# Substitutions in a minibinder against ribonuclease P protein

The target is the protein component of ribonuclease P from Actinomycetes.

Target sequence: MPGESTPPTRAGFVVSKAVGVAVVRNKVKRRLRHLVRERLSELPPGSLVVVRALPGAGDADHAQLAQDLDAAFKRLLSGGAR

Starting binder sequence: DAFEFFKKMFPNAKFVEEEEDARVSGLLVISKEEVKRFSKKEREELEKRFKEFKKKGEDVEDIWKMIKDAMESQ

Predicted structure:
């Protein structure tokens, strides 16, 4: 590959205080980060992604979070994002 | 909360919001072009607001680093 001209797509997370205490919020953030990493290539290079987690994310299992993220990405991409 | 703030700071970003009882309620995608459009005044306001969120105990350090790096890589 010649040189890279655009940084990779990256993700950041807003986890509501209503999700729980810091330990719970950090766990949710870790789980969401792993799940989102697999989908970053679907977005234009250099994009920044902000994901918001609400109450209930602290009680969700991996499959539930994966399903929620998949649905959100599908809606975003099908809604006319280039 | 911080997500609503990001929606206001990046008005051209694509976003989706789910119902309030969803576990993942929002996804906001900010293009590199949108980050590049920030004026010096807007960059200062953004940094000020991140400092305020940190003082309130919001975990926004990863988002700040992400945005700051994107602005500086231009």

All structures and binding effects described here are inferred by computation, and none has been measured.

## The helical contact and the pairing strand

The first step makes Ile63Thr in the binder's fourth helix, and predicted affinity turns out essentially unchanged. Isoleucine rests against target Gly12, Phe13 and Val14, whereas threonine hydrogen-bonds to the Phe13 backbone and touches Val50. The new bond may offset the lost packing. The starting sequence remains the working design, the best so far, on which the next step builds.

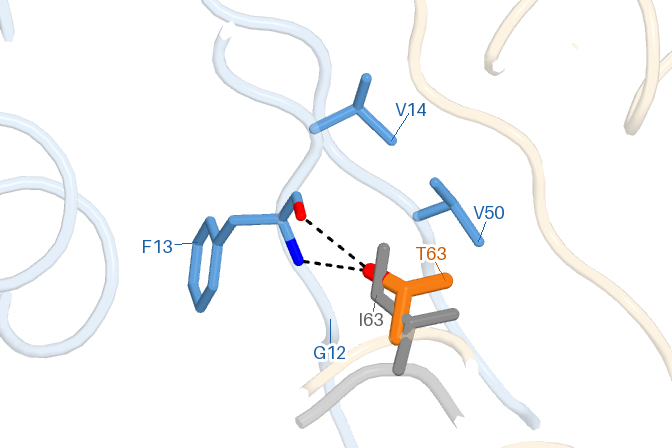
Ile63Thr near target Gly12, Phe13, Val14 and Val50, with the old side chain gray, the new one orange and target residues blue. Here and below, any dashes link polar atoms that lie close in one sampled model; only those that persist from model to model count as bonds in the text.

Ser25Asn, in the second strand, likely gives a better binder than the working design. Both residues pair backbone to backbone with target Arg52 and lie against Leu54, but asparagine adds a further hydrogen bond to Arg52, plausibly because its amide reaches farther than the serine hydroxyl. The substitution is carried forward.

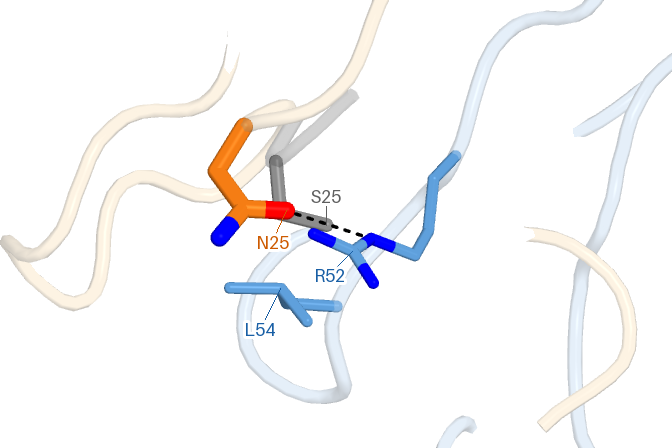
Ser25Asn beside target Arg52 and Leu54.

In the double mutant Leu27Phe and Met66Leu, modelled binding is diminished. On the second strand, Leu27 sits among target Val49, Ala72, Phe73 and Leu76. Phenylalanine exchanges Val49 for Val51 and Leu69, while neighboring binder Gly26 loses its backbone bond to target Arg52. In the fourth helix, Leu66 keeps target Arg10 and Ala11 but gives up methionine's contacts with Gly12 and Leu48. Either the bulky ring or the shorter reach could be responsible, and both are discarded.

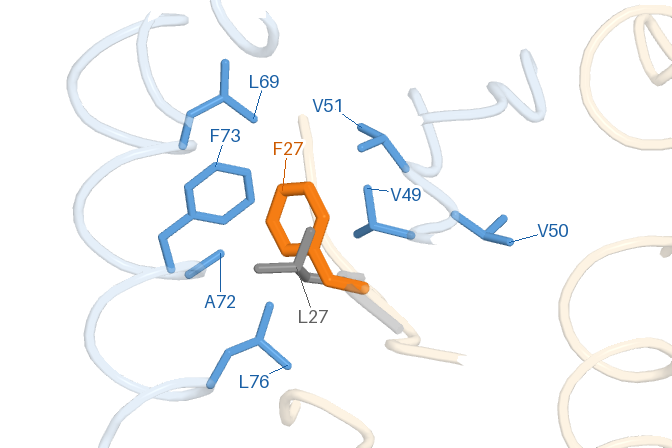
Leu27Phe among target Val49, Val51, Leu69, Ala72, Phe73 and Leu76.

## The loop facing the target helix

Glu18Leu, in the loop after the first strand, is predicted to improve binding. Glutamate forms a salt bridge with target Arg75; leucine instead covers Ala71 and Ala72 on the same helix, and binder Val24 gains a backbone hydrogen bond to target Asp68. Burying the small, nonpolar alanines may be worth more than a charge pair that competes with water. Leu18 joins the working design.

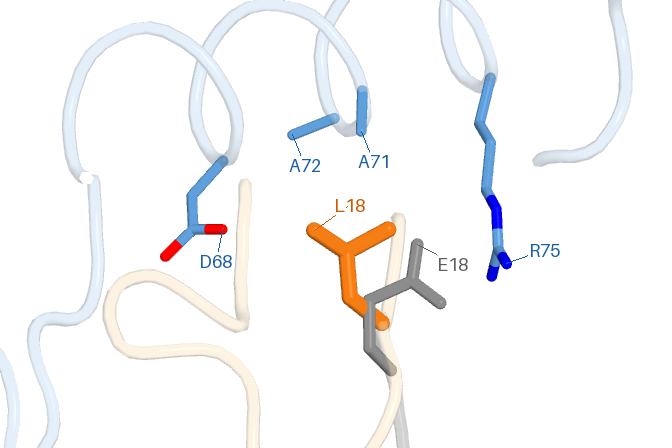
Glu18Leu facing target Asp68, Ala71, Ala72 and Arg75.

The computed outcome for Leu18Pro with Arg23Lys, relative to the working design, is a loss. Proline leaves the alanine patch and only grazes target Arg75. Farther along the loop, lysine keeps arginine's backbone bonds and packing but lacks its salt bridge to target Asp68. This step cannot separate the two effects, and neither substitution is kept.

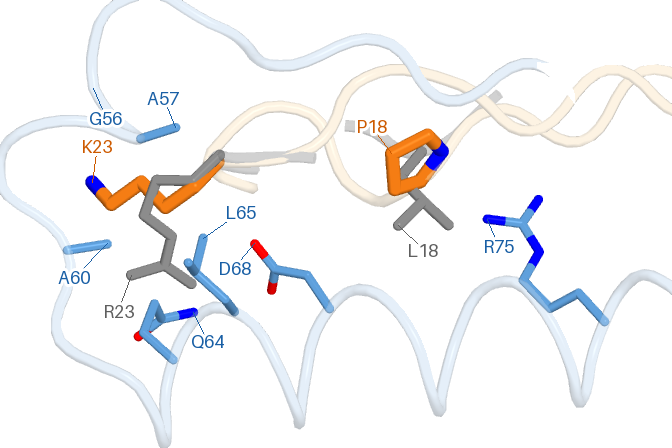
Leu18Pro and Arg23Lys with target Gly56, Ala57, Ala60, Gln64, Asp68 and Arg75.

## The strands and their surroundings

If Val29Pro is made in the second strand, binding is likely to be poorer. Valine fits against target Leu43, Val49 and Leu76, while proline makes only marginal contact with Leu48. Binder Val35 and Ala70 also lose their hold on target Leu48, although Ile30 and Lys32 gain it. Lost nonpolar packing and proline's poor fit to strand geometry probably both contribute. Valine stays.

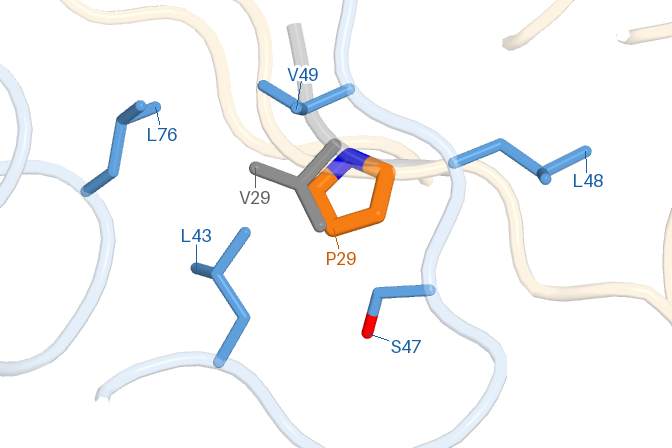
Val29Pro near target Leu43, Leu48, Val49 and Leu76.

Predicted affinity following Val16Ala, in the first strand, turns out about the same. Alanine retains contact with target Arg75 and Leu76 while giving up Ala72 and Ala81, which suggests that valine's extra reach adds little. The working design is unaltered.

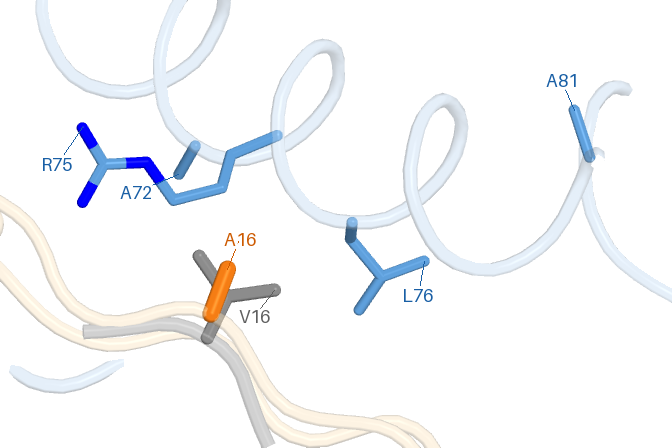
Val16Ala beside target Ala72, Arg75, Leu76 and Ala81.

Leu27Ser likely makes a far poorer binder than the working design. Of the target cluster formed by Val49, Ala72, Phe73 and Leu76, serine reaches only Leu76, and backbone hydrogen bonds from binder Glu17 and Val24 to the target helix disappear. A small polar group presumably leaves this hydrophobic site underfilled and loosens the segments around it. Leucine is retained.

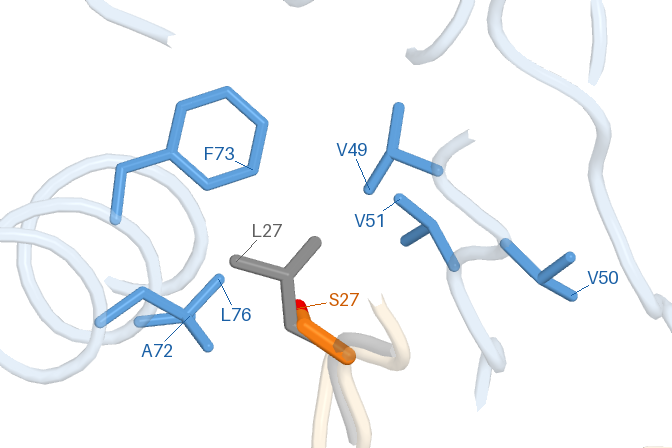
Leu27Ser among target Val49, Ala72, Phe73 and Leu76.

In the Ile30Ala mutant, computed binding is reduced. Both residues make the same backbone pairing between the second strand and target Leu48, so the local contacts do not explain the result. Elsewhere, binder Leu18 parts from target Ala71, and binder Met66 from target Gly12. Isoleucine, which favors strands, may help keep the binder in shape, and it stays.

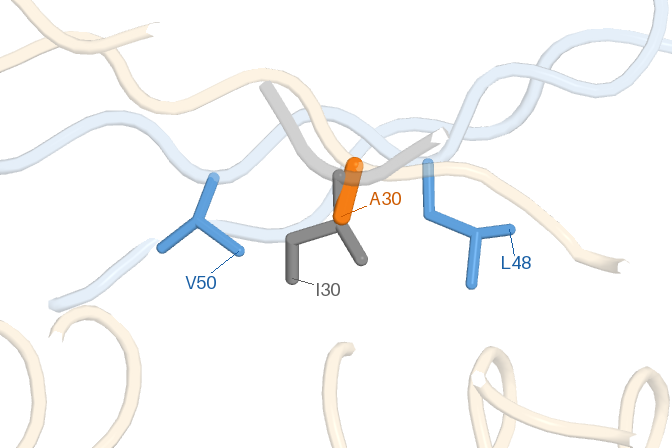
Ile30Ala next to target Leu48 and Val50.

Phe15Ile, in the first strand, is probably a neutral change. Phenylalanine only brushes Ala81 and Arg82 at the end of the target chain, and isoleucine makes no lasting contact, so there seems little to lose. It is not adopted.

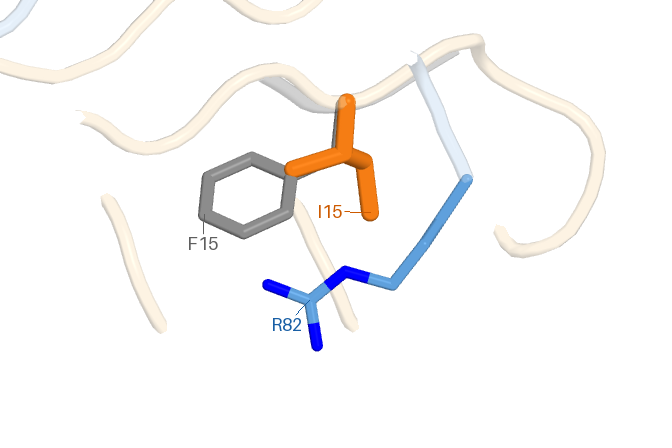
Phe15Ile with target Arg82.

Against the working design, the predicted outcome for Glu19Asp is neither gain nor loss. Neither acid at this loop position holds a consistent target contact here. Binder Val16 loses target Ala72, again at no evident cost, and glutamate remains.

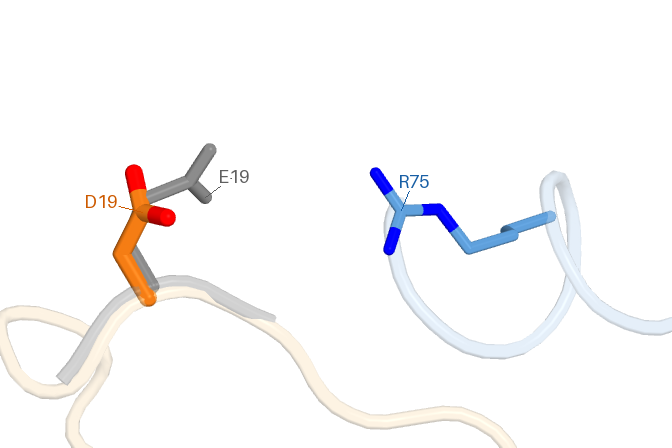
Glu19Asp with target Arg75.

With Ile30Glu, binding is expected to weaken. The backbone pairing with target Leu48 is lost, and glutamate lies against Pro44 instead. A charge may be hard to accommodate beside this nonpolar stretch. Since alanine also fares worse despite keeping the pairing, the position appears to favor a large, branched hydrophobic residue, and Ile30 is kept.

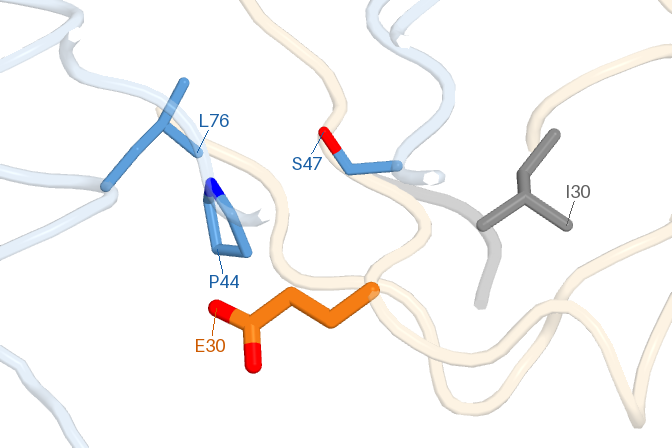
Ile30Glu with target Pro44, Ser47 and Leu76, the old binder superimposed on the new pose.

## The loop, the pocket and the flanks

Modelled affinity following Arg23Lys and Leu27Ile together turns out comparable. Lysine keeps the backbone bonds to target Leu54 and Asp68 but loses the Asp68 salt bridge and the Gln64 contact. Isoleucine holds target Ala72 and Phe73 without Val49 or Leu76. Unless the substitutions compensate for each other, both are tolerated, which points to Leu18Pro as the likelier cause of the earlier loss with Arg23Lys. Neither is carried forward.

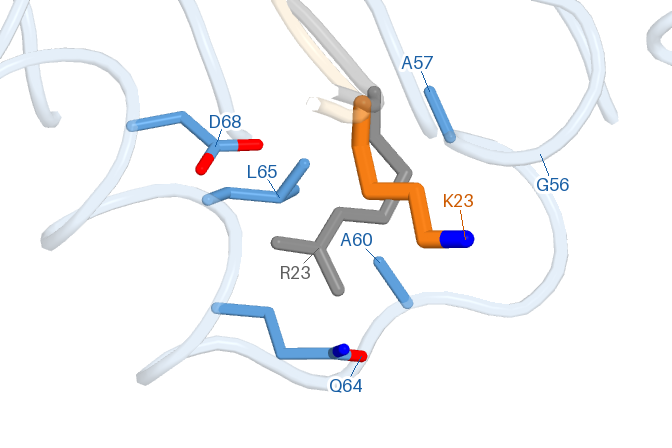
Arg23Lys near target Gly56, Ala57, Ala60, Gln64 and Asp68.

Ala22Tyr combined with Lys32Arg likely yields a better binder than the working design. In the loop, alanine scarcely reaches target Leu54 and Asp68, whereas tyrosine settles against Asp68. In the second helix, lysine contacts target Thr6 and Gly46; arginine lies along Pro7, Gly46 and Leu48 and hydrogen-bonds to the backbones of Pro8 and Gly46. Its guanidinium group suits bridging between carbonyls, and the tyrosine ring adds contact area, but neither can be credited alone. Both enter the working design.

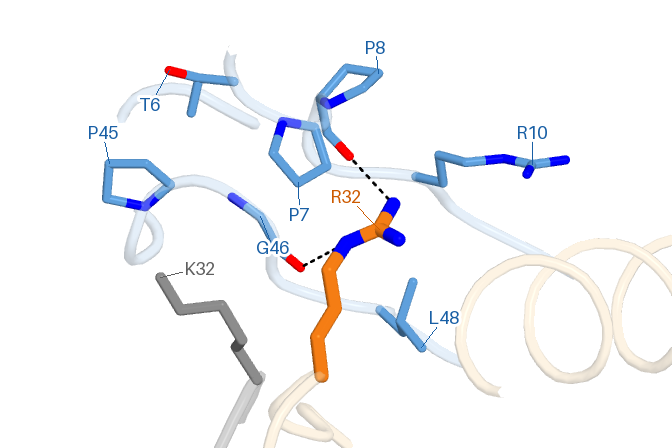
Lys32Arg among target Thr6, Pro7, Pro8, Gly46 and Leu48.

In the Phe50Met mutant, predicted binding is preserved. Neither side chain at this third-helix position engages the target, and one large nonpolar residue can plausibly stand in for another. The substitution is set aside.

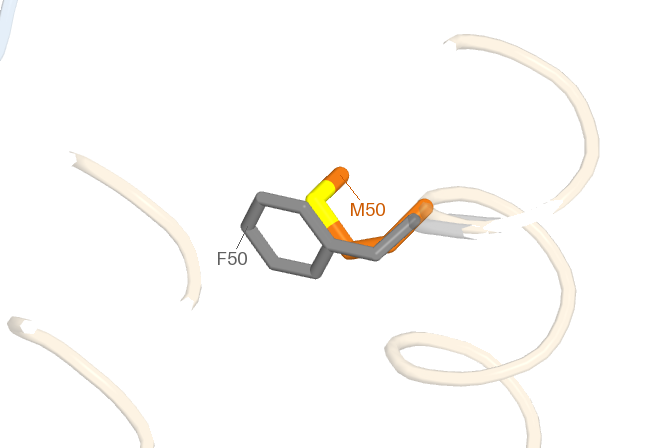
Phe50Met, with no target residue near enough to be drawn.

Lys14Met, in the first strand, probably has no appreciable effect on binding. Both side chains lean on target Leu76, suggesting that lysine's aliphatic stem serves as well as methionine. Binder Leu27 loses its own contact with that leucine, and Lys14 is retained.

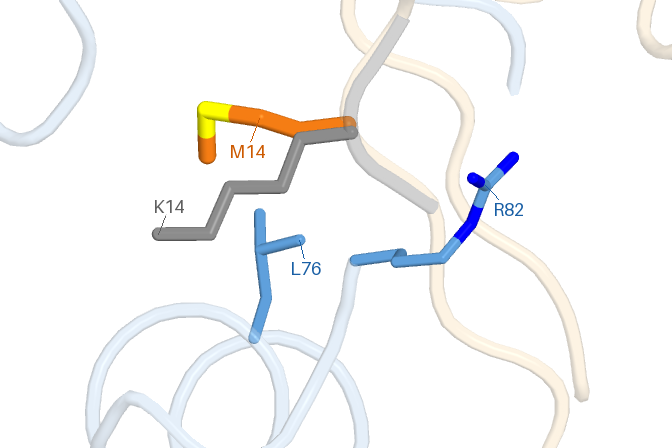
Lys14Met beside target Leu76 and Arg82.

## The interface as a whole

The best design carries Glu18Leu, Ala22Tyr, Ser25Asn and Lys32Arg. It is predicted to bind far better than the starting design, and its interface is modelled with confidence.

Final binder sequence: DAFEFFKKMFPNAKFVELEEDYRVNGLLVISREEVKRFSKKEREELEKRFKEFKKKGEDVEDIWKMIKDAMESQ

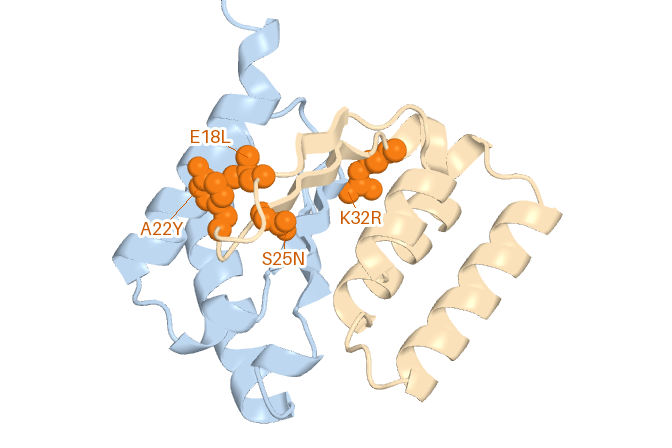
The final complex, with the target pale blue, the binder pale orange and side chains that differ from the start as orange spheres.

The predictions favor a binder whose residues 23 to 30 pair through their backbone with the target between Leu48 and Leu54, supported by nonpolar side chains. Binder position 27 needs a hydrophobic residue such as leucine against target Ala72 and Phe73, while valine is preferred at binder position 29 and isoleucine at 30. Around this core, the models favor Leu18 over the target's alanine patch and Asn25 bonded to target Arg52. They also favor, as a pair, Tyr22 against target Asp68 and Arg32 bridging two target loops.

The substitutions to avoid are serine at binder position 27 above all, proline at 29, and alanine or glutamate at 30. Proline at 18 and the combination of Phe27 with Leu66 also appear unfavorable. Those tried at positions 14, 15, 16, 19, 50 and 63 leave predicted binding much as it is.